The binder covers a patch of strands and loops on erythroid membrane-associated protein-like from Chinchilla lanigera, where aromatic and aliphatic side chains lie among arginines and small polar residues.

The target sequence, possibly one domain of the protein: MEELERITKELEYRKRFIKQCLKAARGFAEDIVLDEDTAHPQLLVSEGGKHVECLSEERAVPESPGRFTFLRAVLGRNSFSSGSHYWEVDVGGSERWAVGLCSESVDRKTYFVNIHPGNGFWSINRTSHNYRALYLHCHNFSVVAPPSVVGIYLQYEQGLISFYDVKQLTVLHTFTGKFSGPLRPCFLTGFCTPGHYPGLFIRPVPPPQALVLPRAT

The starting design, a 68-residue minibinder: MKKYTIKELIEILKDEFKELAKEFGVSYDQILDDLLWVYSVGKPGDNEFYADEVLKDFTKVLDQWYNN

Predicted complex (target, then binder):
Amino acid sequence: MEELERITKELEYRKRFIKQCLKAARGFAEDIVLDEDTAHPQLLVSEGGKHVECLSEERAVPESPGRFTFLRAVLGRNSFSSGSHYWEVDVGGSERWAVGLCSESVDRKTYFVNIHPGNGFWSINRTSHNYRALYLHCHNFSVVAPPSVVGIYLQYEQGLISFYDVKQLTVLHTFTGKFSGPLRPCFLTGFCTPGHYPGLFIRPVPPPQALVLPRAT
Amino acid sequence: MKKYTIKELIEILKDEFKELAKEFGVSYDQILDDLLWVYSVGKPGDNEFYADEVLKDFTKVLDQWYNN
Repeated sequence: MEELERITKELEYRKRFIKQCLKAARGFAEDIVLDEDTAHPQLLVSEGGKHVECLSEERAVPESPGRFTFLRAVLGRNSFSSGSHYWEVDVGGSERWAVGLCSESVDRKTYFVNIHPGNGFWSINRTSHNYRALYLHCHNFSVVAPPSVVGIYLQYEQGLISFYDVKQLTVLHTFTGKFSGPLRPCFLTGFCTPGHYPGLFIRPVPPPQALVLPRAT
Repeated sequence: MKKYTIKELIEILKDEFKELAKEFGVSYDQILDDLLWVYSVGKPGDNEFYADEVLKDFTKVLDQWYNN
């Protein structure tokens, strides 16, 4: 009886704490728009830069210095060198994905680019039923249920990039580090068998309840 | 030399992937998840691969991920 009560109170406190963290993070909501000129030729950007999916064939695309040619990735146009920034990604229709941030300077052209903070990537991924924070060495994490919406919160000066399961009110992972230079949102999605999946969708994030100023009275 | 899809290579190289699981101390299912991740997002845009190259290149990735 006492042990069950203690566990229940702790779970309620944790959920309440995360709900407040998300409320605060949503105060820094960003309008993320995908930069089609960075997209690997198999990635189709659509919906005004809010959706990306992986096609079975490469598209005919213009050459671009910033385009990924091997890693099936695309970046947001947004670039962050300071401050706090938050966005949400609908991942519920995709079996294999990664989301996060990368340095502006990451290699776009090299075969077998390792995805980890040492190479300028701070991201989490899903494969089949596994979830990882992408480090040089494997770092699996557990989820209470498959995330459908991932919240991503950059606190640049604090050196923090936090990943939330928005629906379950849990922290998926937090990277700590010391950032230098511009960081851009990054999105990876690969082809899937037996076919295609809906890909990744950048959700609109309503701000937390804003103070409504009275009309001039 | 013949190229194969990753689905075909899972069957062709099944014993080799089981040996990699044993070598790196992870489950066979984990090896398959790693394979699908590497060849879904990290490899050049080709959808077919040479078996010997996959085995060599993937073993190098696993060595980096699981050994220090």

All structures and binding changes come from a computational model's assessment of each variant, not from measurement. Each variant is built on the best design so far, called the template. Mutations are always in the binder, and target residues are marked as such.

Q: Loop residue N47 grazes target F191, and terminal N68 hydrogen-bonds to target H137. What does N47D+N68S do?

A: Predicted affinity is lower, so the template stays. No reliable pose emerges, though serine may be too short to reach the histidine.

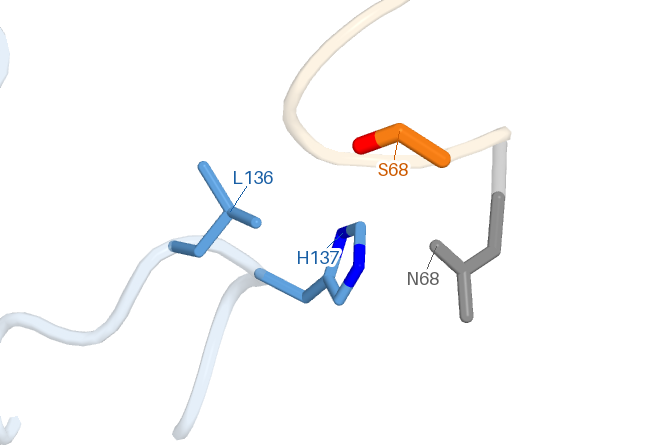
N68S laid onto the template's pose near target L136 and H137, with the old side chain gray, the new one orange and target residues blue. Only one of the repeated predictions is pictured each time, with dashes for its possible hydrogen bonds; the description keeps to bonds found in a majority of the models.

Q: In helix 2, D34 forms a salt bridge with target R132, and V38 rests against target F112. How does D34Q+V38W fare?

A: It underperforms badly in silico and cannot be placed with confidence. Glutamine gives up the charge pairing and tryptophan may crowd the interface, so either could be responsible.

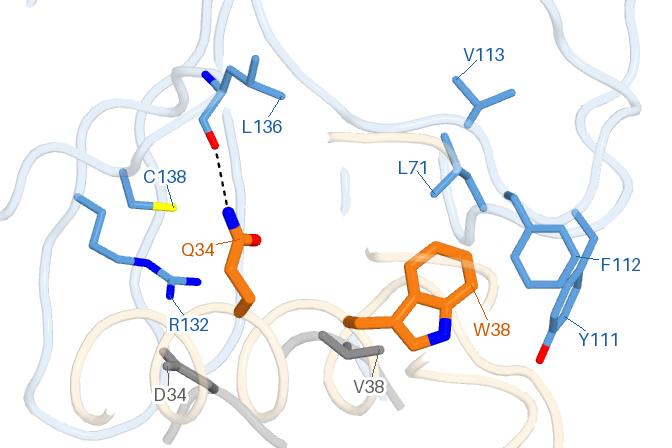
D34Q+V38W with target F112, V113 and R132.

Q: Loop residue K43 lies against target Y111 and F112, hydrogen-bonding to the tyrosine and, through its backbone, to target R72. D46 has no steady partner. What about K43N+D46P?

A: This pair is expected to enhance affinity and joins the template. N43 only brushes target Q42 and R72, P46 makes no lasting contact, and hydrogen bonds to target S128 and H137 disappear. The contacts do not explain the gain, although proline might stiffen the loop.

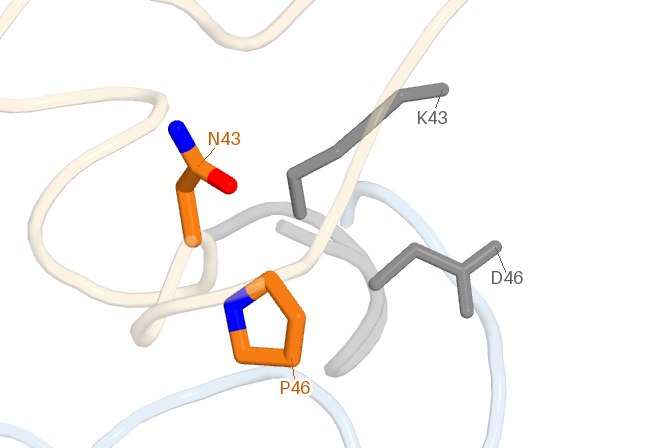
K43N+D46P, with the old binder laid onto the new pose and no target residue close enough to draw.

Q: The backbone of S40, ending helix 2, hydrogen-bonds to target R72. Loop residue F49 touches target Y111, and D57 in helix 3 touches target F112. What follows from S40G+F49M+D57W?

A: Predicted affinity is about the same, and the template stays. G40 keeps the backbone bond, which needs no side chain, and W57 still meets target F112. M49 has no steady contact, and binder Y66 leaves target C138.

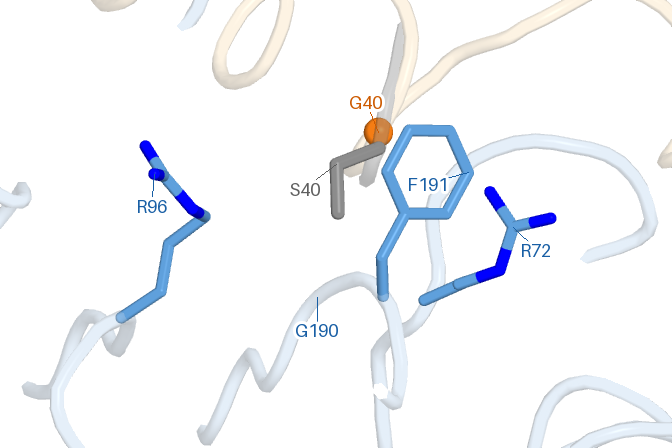
S40G with target R72, R96, G190 and F191.

Q: Next to S40, loop residue V41 touches target L188 and pairs its backbone with that of target R72. How does S40G+V41H compare?

A: It underperforms in silico and is dropped. H41 contacts target L71 and L188 and hydrogen-bonds to the backbone of target R72, but G40 now only skims that arginine. Glycine's flexibility may be costly in this setting.

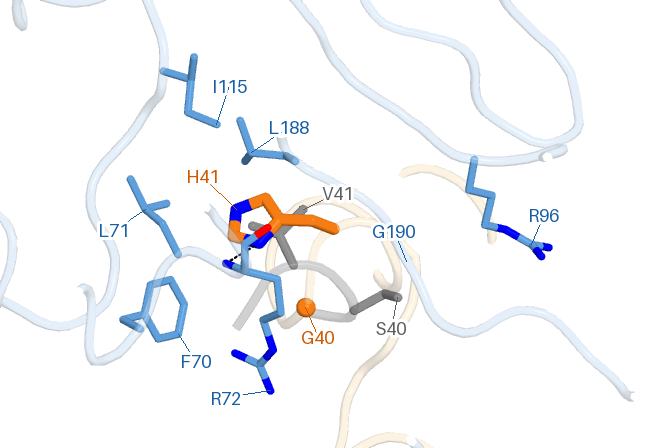
S40G+V41H with target L71, R72 and L188.

Q: Y39 in helix 2 leans on target F112. What happens with Y39F+V41H?

A: Predicted affinity is higher, and both mutations are kept. F39 retains that contact, while H41 nestles against target F70, L71, R72 and L188 and pairs its backbone with target G190. Binder N43 gains hydrogen bonds to target R96 and the backbone of target F191. The histidine ring plausibly fills this site better than valine, but its result alongside S40G suggests that any benefit depends on its neighbours.

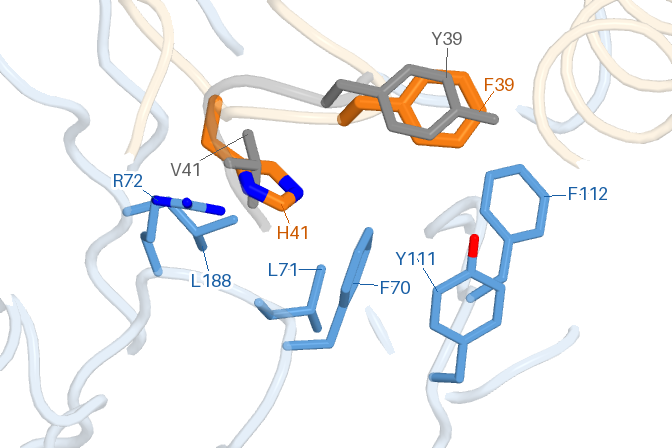
Y39F+V41H with target F70, L71, R72, F112 and L188.

Q: D29 in helix 2 lightly touches target H129, as loop residue P44 does target F191. What is the effect of D29S+P44H?

A: The pair is expected to reduce affinity sharply. The binder shifts, with S29 unpartnered and H44 reaching target P41, E58 and T69, while binder D33 loses its bonds to target T127 and S128. Proline may have maintained a useful loop shape.

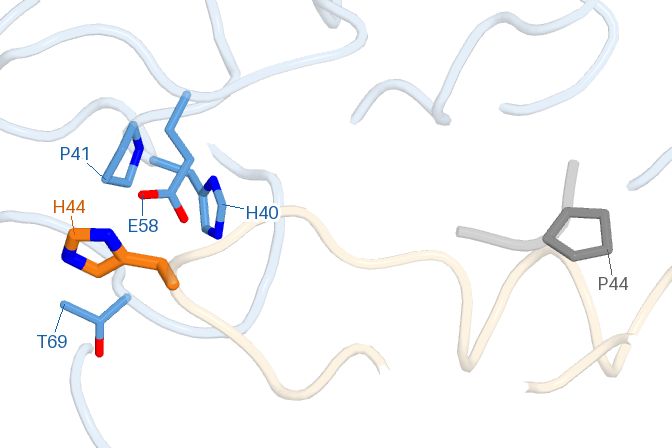
P44H near target P41, E58 and T69, with the old binder laid onto the new pose.

Q: Loop residue G45 skims target Q42 and R72. W65 in helix 3 lies against target R132 and C138, sharing a backbone hydrogen bond with the latter. What does G45L+W65N do?

A: Predicted affinity is far lower, with no dependable pose. Losing the broad indole surface or restricting the loop's glycine could each account for this.

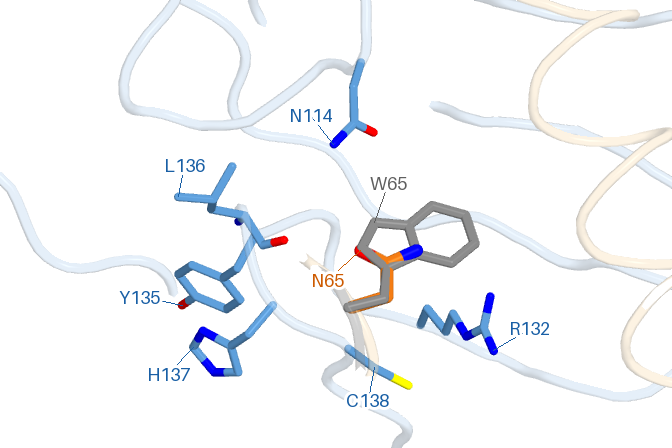
W65N laid onto the template's pose near target R132 and C138.

Q: D33 in helix 2 hydrogen-bonds to target T127, S128 and H129, beside the D34 salt bridge. How does D33E+D34S+G45D, which also replaces that loop glycine, perform?

A: It underperforms heavily in silico. The binder sits differently, with E33 on target F70 and R72, S34 on target F191, and D45 unpartnered. The adjacent aspartates probably help position the helix.

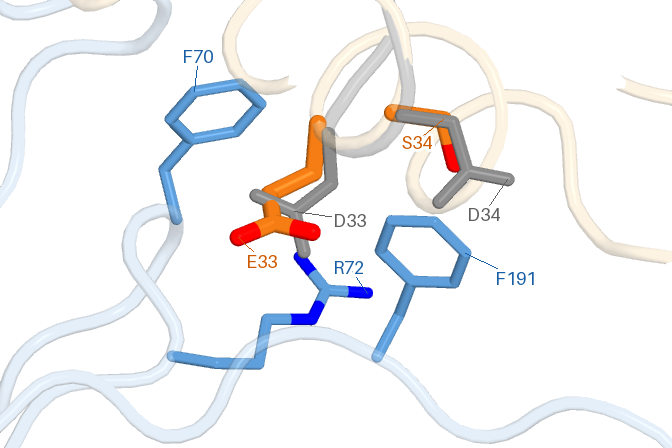
D33E+D34S near target F70, R72 and F191, with the old binder laid onto the new pose.

Q: F39 contacts target F112, and loop residue G42 grazes target R96, G190 and F191. What comes of F39I+G42L?

A: A large reduction in affinity is expected. In a shifted pose, I39 meets target F191 and L42 meets target Y111, while binder H41 leaves target F70 and L188. Branched side chains may fit poorly where a flat ring and a glycine sat.

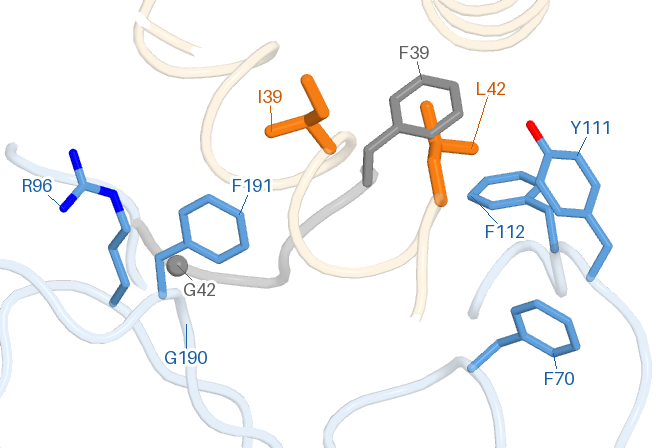
F39I+G42L with target Y111, F112 and F191.

Q: D29 is peripheral, S40 bonds to target R72, and H41 fills the site by target F70 and L188. What about D29E+S40A+H41V?

A: Predicted affinity is much lower. The pose moves, V41 keeps only target R72, A40 makes glancing contacts and E29 has no steady partner. Binder Q30 and D33 also lose hydrogen bonds. Removing the histidine ring is a plausible cause, though it is not isolated.

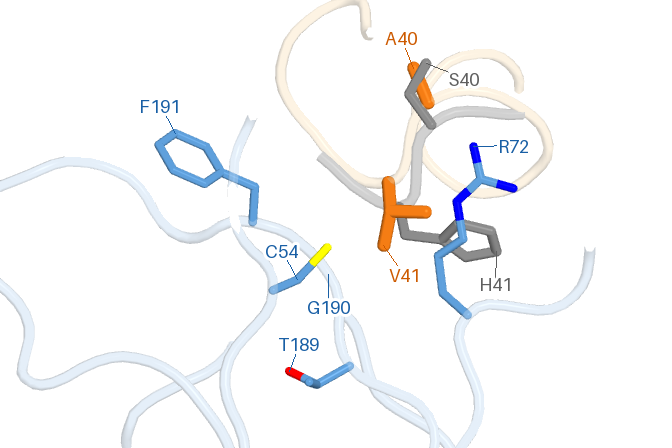
S40A+H41V near target R72, G190 and F191, with the old binder laid onto the new pose.

Q: D33 holds the target loop around S128, F39 meets target F112, and loop residue P46 now touches target Q42. How does D33E+F39L+P46A fare?

A: In silico it underperforms by a wide margin, and its placement is uncertain. Glutamate keeps the charge but may overshoot the hydrogen-bonding site, and both lost rings could matter too.

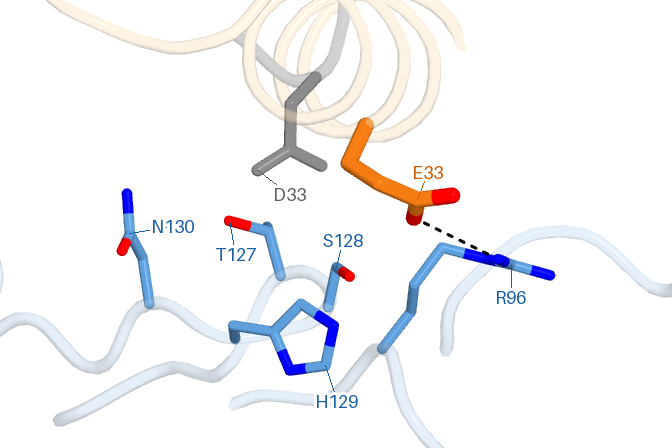
D33E with target T127, S128 and H129.

Q: D33A+D57S removes the carboxylates facing that same target loop and target F112. What is the result?

A: It is expected to reduce affinity greatly, and no trustworthy pose results. An alanine side chain cannot hydrogen-bond, which makes position 33 the likelier cause.

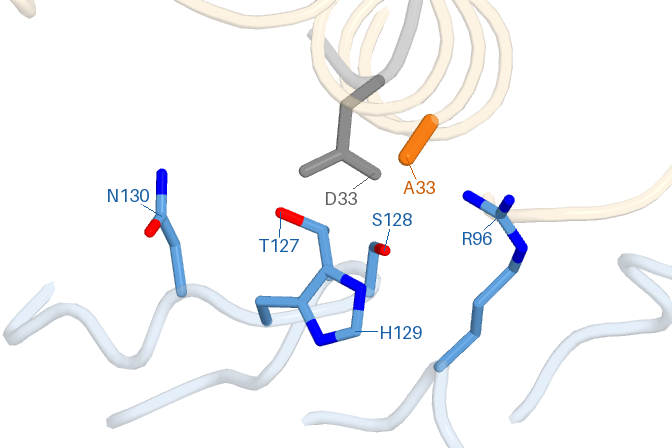
D33A with target T127, S128 and H129.

Q: S40 still bonds to target R72, F49 now touches target F70 and Y111, and D57 meets target F112. What does S40G+F49M+D57W do on this template?

A: It outperforms the template in silico and replaces it. M49 settles on target F112, and W57 covers target F112 and V113. G40 only brushes target R72, binder V38 leaves target F112, and binder N43 trades its bonds to target R96 and F191 for contact with target C54. Better hydrophobic burial may outweigh the losses. Since the same trio is neutral earlier, its benefit appears to depend on Y39F+V41H.

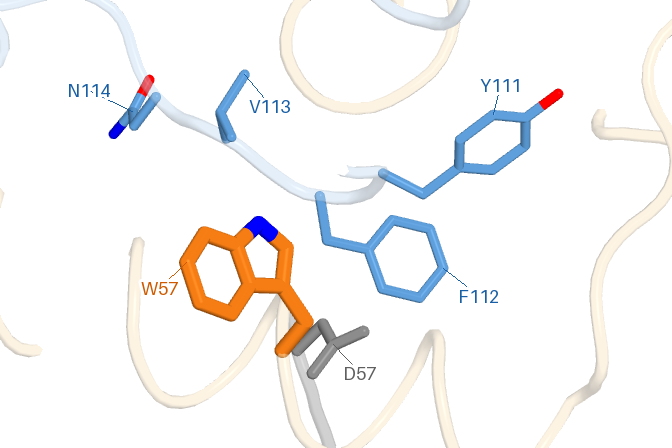
D57W with target Y111, F112, V113 and N114.

Q: G42 lies lightly against target R96, G190 and F191, while W57 covers target F112 and V113. What does G42D+W57D give?

A: Predicted affinity is far lower. D42 contacts target F191, D57 merely grazes target Y111, and binder H41 leaves target F70 and L71, although binder D33 gains a salt bridge with target R96. Lost hydrophobic cover and a disturbed loop are likely reasons.

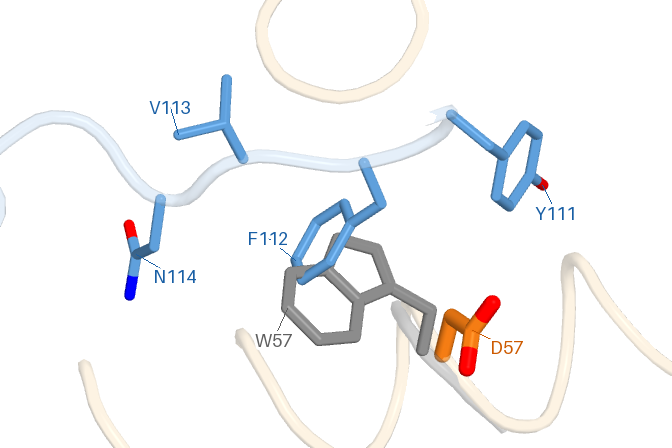
W57D with target Y111, F112 and V113.

Q: D33 bonds to target T127 through H129, and D34 pairs with target R132. What happens when D33E+D34E lengthens both side chains?

A: The variant underperforms severely in silico and has no reliable pose. With charge unchanged, reach and geometry probably matter here.

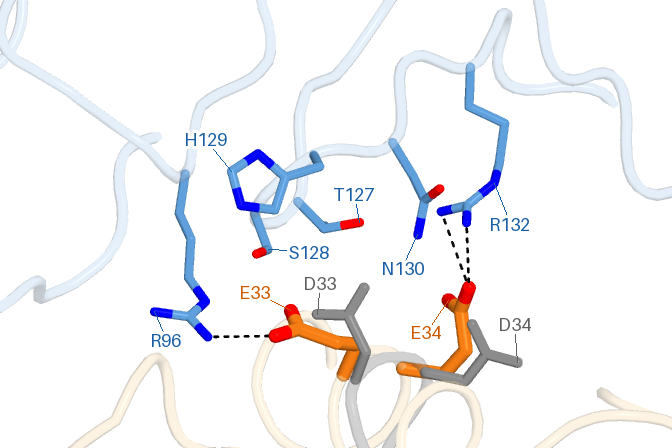
D33E+D34E with target T127, S128, H129 and R132.

The best design carries Y39F+S40G+V41H+K43N+D46P+F49M+D57W, with a confidently modelled interface and much higher predicted affinity than the start.

Its sequence: MKKYTIKELIEILKDEFKELAKEFGVSYDQILDDLLWVFGHGNPGPNEMYADEVLKWFTKVLDQWYNN

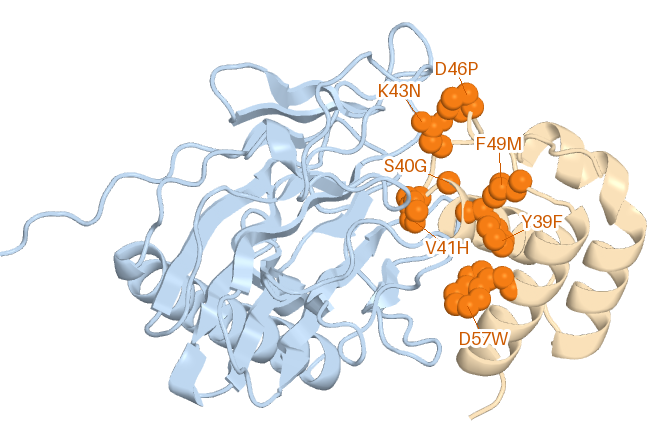
The final complex, with the target pale blue, the binder pale orange and side chains that differ from the start as orange spheres.

For this target, the predictions favor short acidic side chains on helix 2, with D33 hydrogen-bonding to target T127 through H129 and D34 pairing with target R132. W37, never varied, lies against target W97, A98, N125 and T127. They also favor hydrophobic cover around target F112 from F39, M49 and W57, a histidine at 41 against target F70, L71, R72 and L188, and the large W65 beside target R132 and C138.

They disfavor lengthening or neutralizing the two aspartates, removing the rings at 39, 41, 57 or 65, and replacing G42, P44 or G45 in the binder's loop. Every variant combines mutations, so these single-position preferences remain inferences, and each may depend on the surrounding sequence.